# A helical minibinder on an archaeal response regulator

The binder covered a patch of an archaeal response regulator transcription factor where a helix lay beside a loop. Nonpolar side chains lined the middle, and acids and lysines ringed the edge. All structures and binding verdicts here came from computation rather than measurement.

Target sequence: MAKILTIDDEPGINDLLKIMLKKRGHETIQALSGEEGIEILKKEKVDLVLLDVMMFGIDGWETLRRIRENEATKDMPVIMVTVRGAEIDKEESFSKKADAHITKPIVMEQLLRTVDWVLKQAKRRSTA

Starting binder: SGLDGLKAIIKKELYEKMKESDNNEKIFHQIKKKYYKIFKKIIIKERGEELGIDEDGNSEESKKIISRHFDKAVVGVMEEVLDQLDKEKQ

Co-folded model of the target and the binder:
């Protein structure tokens, strides 16, 4: 069981992510902006971030950059949620800082497999 | 109530769609597009004063209230359907 921060400016998608992640026994904290998500990371223990790229305010790539620049959060496992293909190609320099990518539309089995894998990799690193 | 009747209609459609596909985000947006206007009419009539919704629901604040309640209603029914489908696999 992990505590997962979902960052998406569409509240209904955060709700949908919550019910999907609950199928693996995960808890969620929701943020509606990159700024709100960063503030939550300062105050709460979070095991993984699901980060939408296309948001008003700071976008997901800028949010990731800020997470990686902060010494307290630089090693936070982050999964980017992107639109098909073109966004990753144009942001290649930033994509190397994410732990994984999921292309929209979000499919539950892909989401759960990716989350499980990223959490497993993070656990292995923390025990080394 | 009208909201309960609408949820029952949505649940039947969600069951049929979610039984055939695990693309839940696409299904969520399809249901929202199809049923938003009906939901708006019913929620204004049945809960408008309680929730502080304008008579026509067209102010920005009223639109936000309606949208948030609709999201929660649809996702809540989707959770019920997921639970039902899981039981059918056992």
């Amino acid at each position: 069981m992990a505590k997962i921060l979902t960052i998406d400016d569409e509240p209904g998608i955060n709700d949908l992510l919550k019910i999907m992640l609950k199928k693996r026994g995960h808890e969620t904290i929701q943020a509606l902006s990159g700024e709100e998500g960063i503030e939550i990371l300062k105050k709460e223990k979070v095991d993984l971030v699901l980060l939408d790229v296309m948001m008003f305010g700071i976008d997901g790539w800028e949010t990731l950059r800020r997470i990686r620049e902060n010494e307290a959060t630089k090693d936070m496992p982050v999964i980017m949620v992107t639109v098909r293909g073109a966004e990753i190609d144009k942001e290649e320099s930033f994509s190397k800082k994410a732990d994984a990518h999921i292309t929209k539309p979000i499919v539950m089995e892909q989401l759960l497999r990716t989350v499980d894998w990223v959490l497993k990799q993070a656990k292995r690193r923390s025990t080394a | 109530s009208g909201l309960d009747g609408l949820k029952a209609i949505i649940k039947k459609e969600l069951y049929e769609k979610m039984k055939e596909s695990d693309n839940n985000e696409k299904i969520f947006h399809q249901i929202k597009k199809k049923y938003y206007k009906i939901f708006k009419k019913i929620i204004i009539k049945e809960r408008g004063e309680e929730l502080g919704i304008d008579e026509d629901g067209n102010s920005e604040e009223s639109k936000k209230i309606i949208s948030r309640h609709f999201d929660k209603a649809v996702v809540g029914v989707m959770e019920e359907v997921l639970d039902q489908l899981d039981k059918e696999k056992q």

Substitutions, always in the binder, were tried on the best design so far, called the working design.

## The charged rim

The first design carried H29K, replacing a helix 2 histidine that hydrogen-bonded to target E10. It showed essentially unchanged predicted binding and was not kept. The lysine only grazed target E10 and I13, suggesting that the original hydrogen bond contributed little.

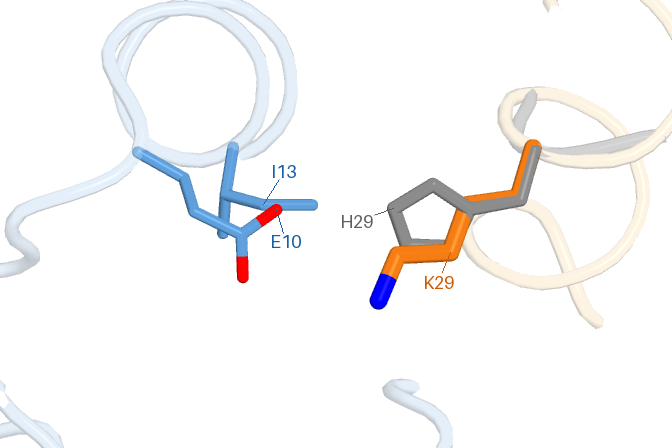
H29K near target E10 and I13, with the old side chain gray, the new one orange and target residues blue. In every panel, a dashed line is a polar contact in that particular model; the discussion ignores those that don't recur across predictions.

R68Y replaced a helix 3 arginine that rested against target P11 and formed a salt bridge with target D15. Its predicted affinity came out behind the working design's. Tyrosine made no lasting contact, and although binder K72 took up D15, it apparently could not compensate.

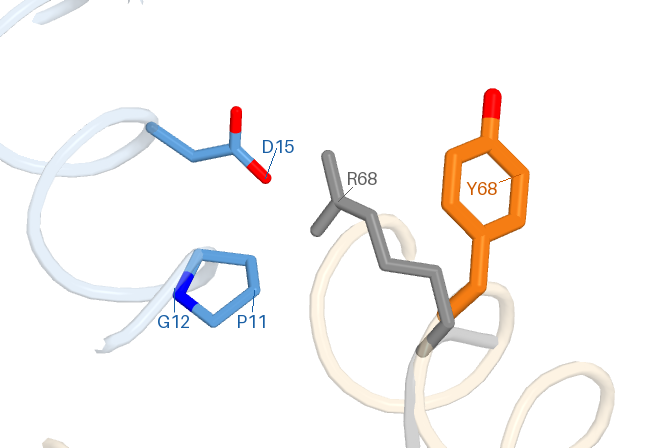
R68Y with target P11, G12 and D15.

E79L+L82F altered helix 3, where E79 touched target I19 and paired with target K22, and L82 met target I19, K23 and M108. The pair hurt computed binding badly. No reliable bound arrangement emerged, and the lost charge could not be separated from the added bulk.

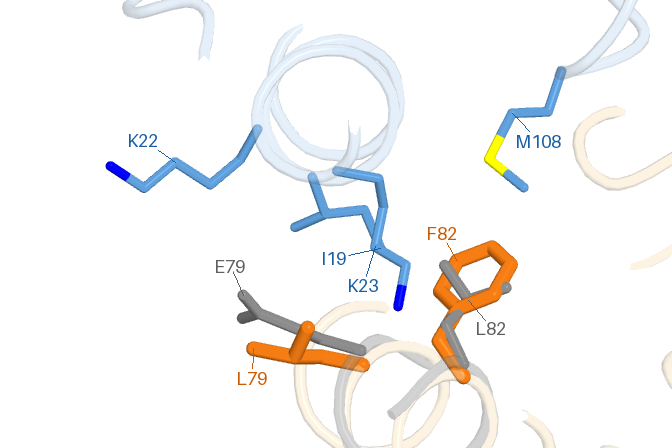
E79L+L82F with target I19, K22, K23 and M108.

## The loop and the nonpolar middle

D22L changed a binder loop residue lying against target V107. It improved the predicted grip and became the working design. Leucine kept that contact, plausibly suiting valine better than an acid had, while binder L82 lost touch with target K23.

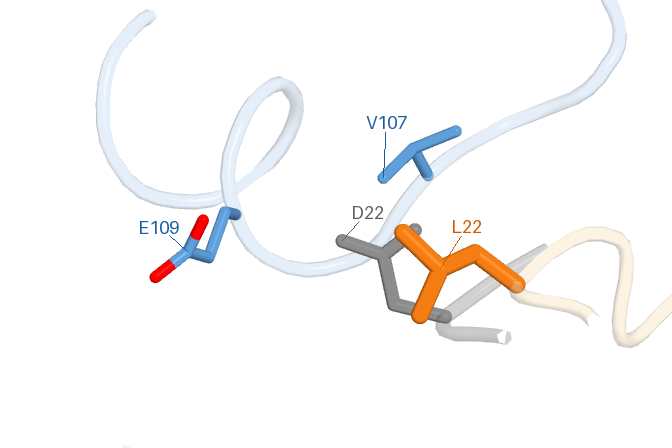
D22L with target V107 and E109.

L82A shortened the leucine that still leaned on target I19. It was predicted to be a severe setback. The complex could not be modelled with confidence, perhaps because alanine was too short to cover that nonpolar surface.

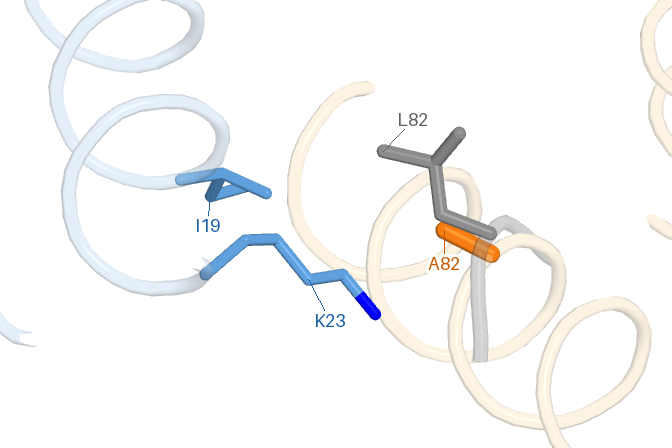
L82A with target I19 and K23.

F28W enlarged the helix 2 ring lying over target G12 and I13. Of the two designs, the working design was by far the better predicted binder. Tryptophan reached the same residues, but binder L22 left target V107, N24 left target L16, and E25 traded its salt bridge with target K104 for other contacts. The larger ring probably displaced its neighbours.

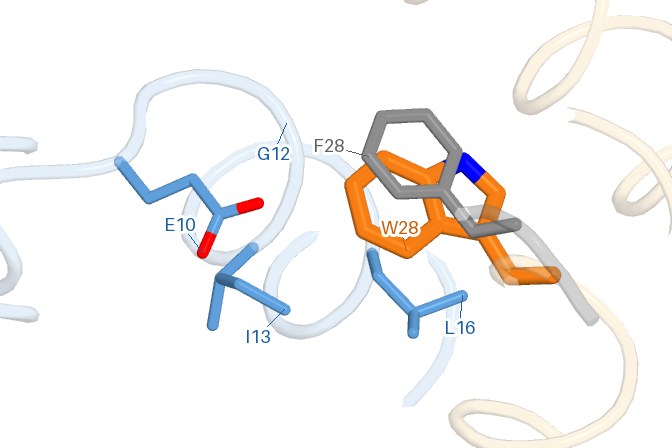
F28W with target E10, G12, I13 and L16.

K32L+E79M replaced a helix 2 lysine that by then only brushed target E10, and the glutamate that met target I19 and K22. The variant showed greatly reduced predicted binding. Its placement was uncertain, and although losing the K22 salt bridge was a plausible cause, neither substitution was tested alone.

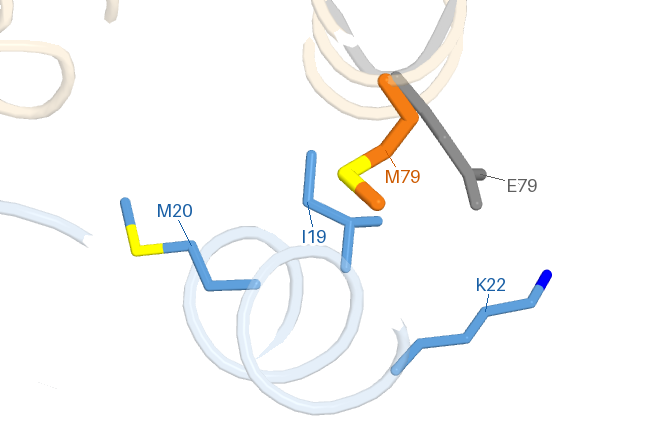
E79M, laid onto the earlier design's pose, with target I19, M20 and K22.

F28I put a branched side chain in place of the ring over target G12 and I13. Its predicted affinity fell far behind the working design's. No dependable pose was found. Glycine leaves a shallow surface, which phenylalanine seemed to fit better than either isoleucine or the larger tryptophan.

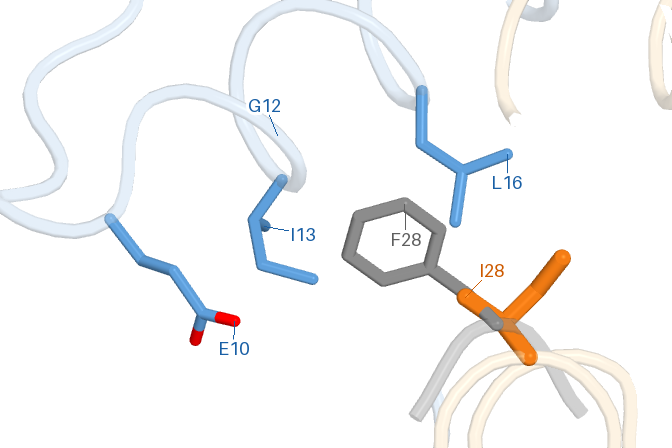
F28I, laid onto the earlier design's pose, with target E10, G12, I13 and L16.

## Helix 2 and the two ends of the helix 3 contact

R68F exchanged the arginine at target P11 and D15 for a plain aromatic ring. This hurt computed binding severely. The ring found no stable partner, and binder D71 lost its hydrogen bond to the target G12 backbone, though binder K72 again paired with D15. As with tyrosine, a neutral ring seemed a poor replacement for a long, positive side chain.

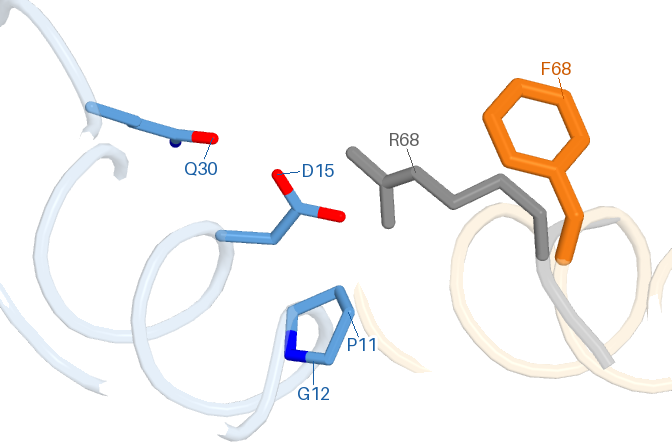
R68F with target P11, G12, D15 and Q30.

N24Y+H29R changed helix 2, where N24 touched target L16 and M20 and H29 hydrogen-bonded to target E10. The pair tightened the predicted grip and joined D22L in the working design. Tyrosine extended its reach to target M108, and arginine formed a salt bridge with E10 despite the nearby like charge of target K104. Binder L22 gave up target V107 for a backbone hydrogen bond with M108, while binder E25 lost its K104 salt bridge and L82 slipped off target I19. Broader nonpolar cover or the new charge pair could each have explained the gain.

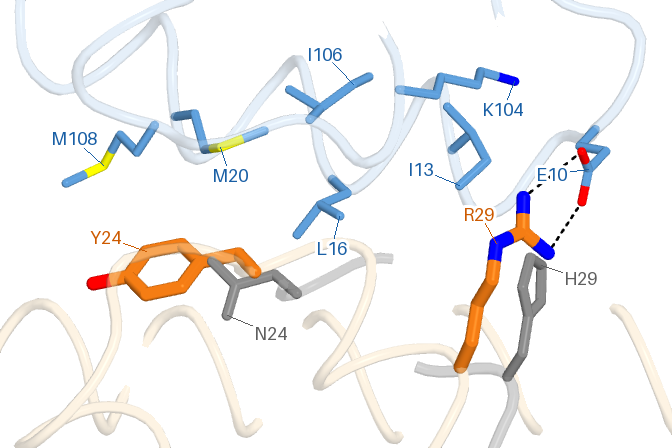
N24Y+H29R with target E10, I13, L16, M20, K104, I106 and M108.

D86P removed a helix 3 salt bridge with target K23. The prediction was a wash, so it was left out. Proline made no sustained contact, but binder D83 and Q90 engaged K23, probably making up the difference.

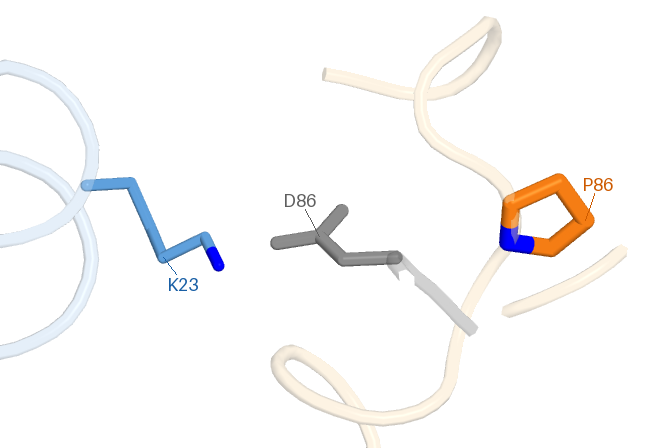
D86P with target K23.

R68W+L82F replaced the arginine at target P11 and D15 and the leucine now beside target K23 and M108. Between variant and working design, the predictions strongly favored the latter. F82 kept those neighbours and added target I19, but W68 held nothing steadily, and binder E25 lost a backbone hydrogen bond to target I106. The result resembled the other losses of R68, though L82F may have shared the blame.

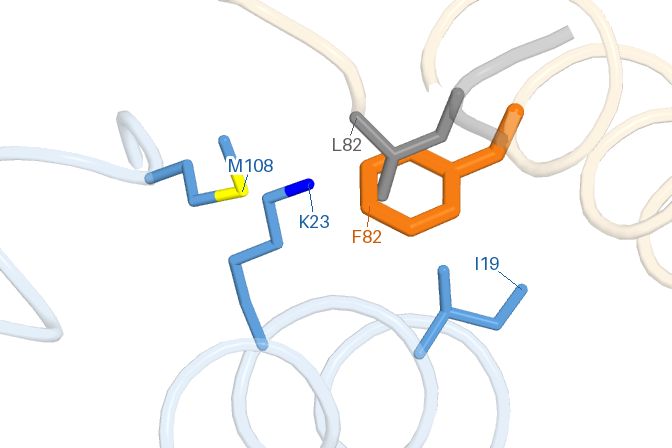
L82F with target I19, K23 and M108.

E25L replaced a helix 2 glutamate that touched target I13, K104 and P105 and hydrogen-bonded to the target I106 backbone. The variant showed sharply reduced predicted binding. Leucine lay against target I13, L16 and I106 without those hydrogen bonds, and binder L22 lost its backbone bond to target M108. Either the missing polar contacts or leucine's shape could have been responsible.

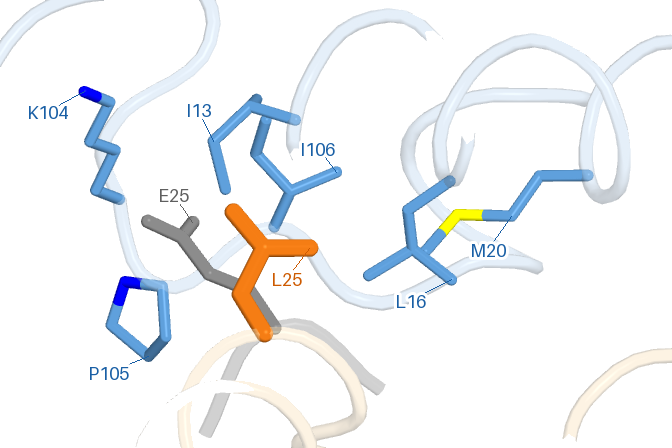
E25L with target I13, L16, M20, K104, P105 and I106.

E25A trimmed the same glutamate, with its links to target I106, to a methyl group. Its predicted affinity came out even with the working design's, and E25 stayed. Alanine only skimmed target I13 and L16, and the bonds to I106 and M108 vanished here too, while binder L22, R29 and L82 picked up nonpolar contacts. Lost hydrogen bonds alone therefore seemed not to explain E25L; leucine more likely fitted the space poorly.

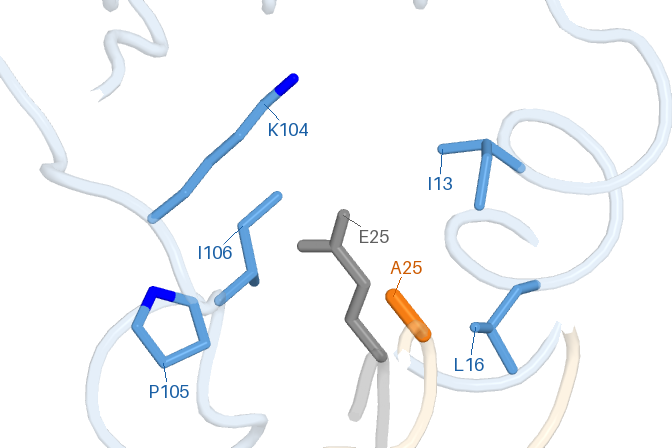
E25A with target I13, L16, K104, P105 and I106.

## Around target D15 and the binder loop

F28I+R68M replaced the ring over target G12, I13 and L16 and the arginine at target P11 and D15. Together they hurt predicted binding greatly. No trustworthy complex resulted, as with F28I alone earlier, so methionine's own effect remained unknown.

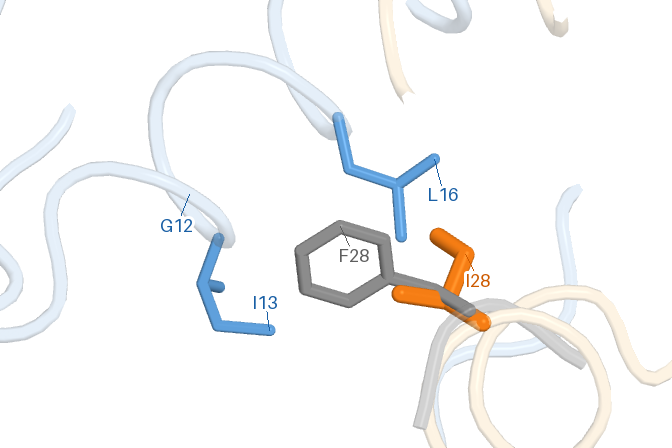
F28I, laid onto the earlier design's pose, with target G12, I13 and L16.

K72R changed a helix 3 lysine in marginal contact with target D15. It left the predicted grip about the same and was not adopted. Arginine stayed just as peripheral, perhaps because binder R68 already occupied that acid.

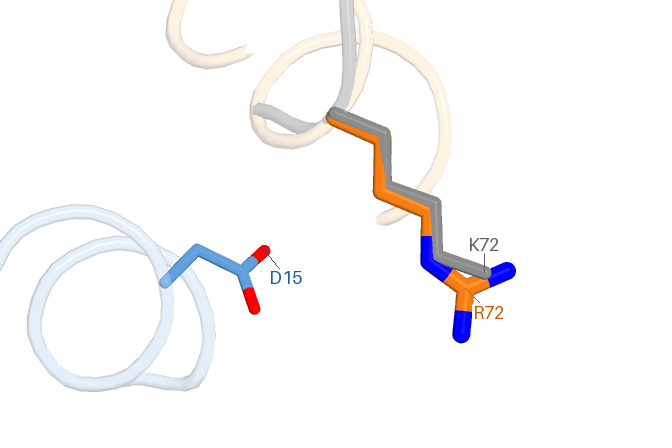
K72R with target D15.

L22D restored the original loop aspartate, replacing a leucine whose backbone hydrogen-bonded to target M108. It was a predicted improvement and was kept. Aspartate retained that bond, nestled against M108 and hydrogen-bonded to the target E109 backbone, despite that residue's like charge. Binder Y24 also gained a backbone bond to target I106. The preference at position 22 had apparently reversed with its surroundings: leucine suited lying against target V107, whereas after N24Y+H29R the loop met backbone groups that aspartate could use.

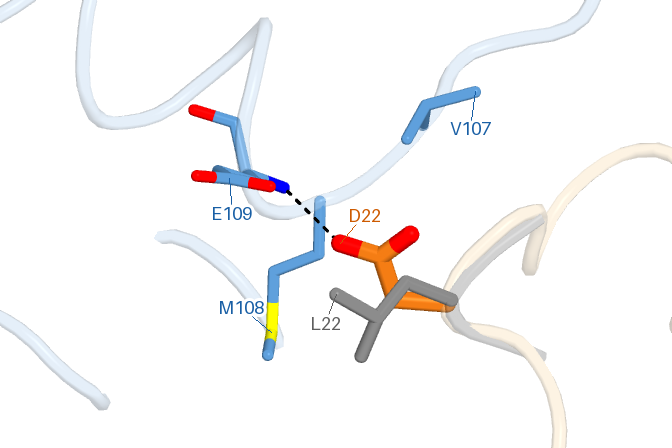
L22D with target V107, M108 and E109.

## What the target wanted

This last design was the best overall. It differed from the start only by N24Y+H29R, yet was predicted to bind far better, with a confidently modelled interface.

Final binder: SGLDGLKAIIKKELYEKMKESDNYEKIFRQIKKKYYKIFKKIIIKERGEELGIDEDGNSEESKKIISRHFDKAVVGVMEEVLDQLDKEKQ

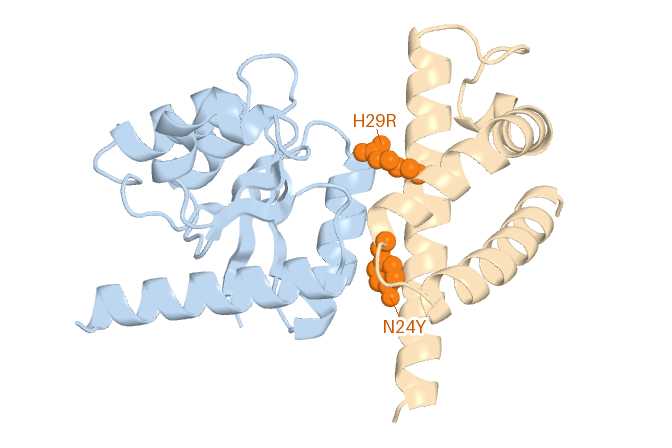
The whole final complex, target pale blue and binder pale orange, with the side chains that differ from the start as orange spheres.

The predictions favored closely fitted nonpolar side chains in the middle: binder F28 over target G12, I13 and L16, and L82 against target I19 and M108. Binder V75 and M78 added to this cover but were never varied. At the rim they favored arginine at binder position 68 for target D15. Binder Y24, across target L16, M20 and M108, and R29, opposite target E10, were favored as a pair, and alongside them aspartate at 22 to meet the target backbone. Binder E79, facing target K22, seemed worth keeping, though it was only changed in combinations.

Binder position 25 accepted glutamate or alanine, and 72 and 86 tolerated the substitutions tried. The predictions argued against neutral rings at 68, tryptophan or isoleucine at 28, alanine at 82 and leucine at 25.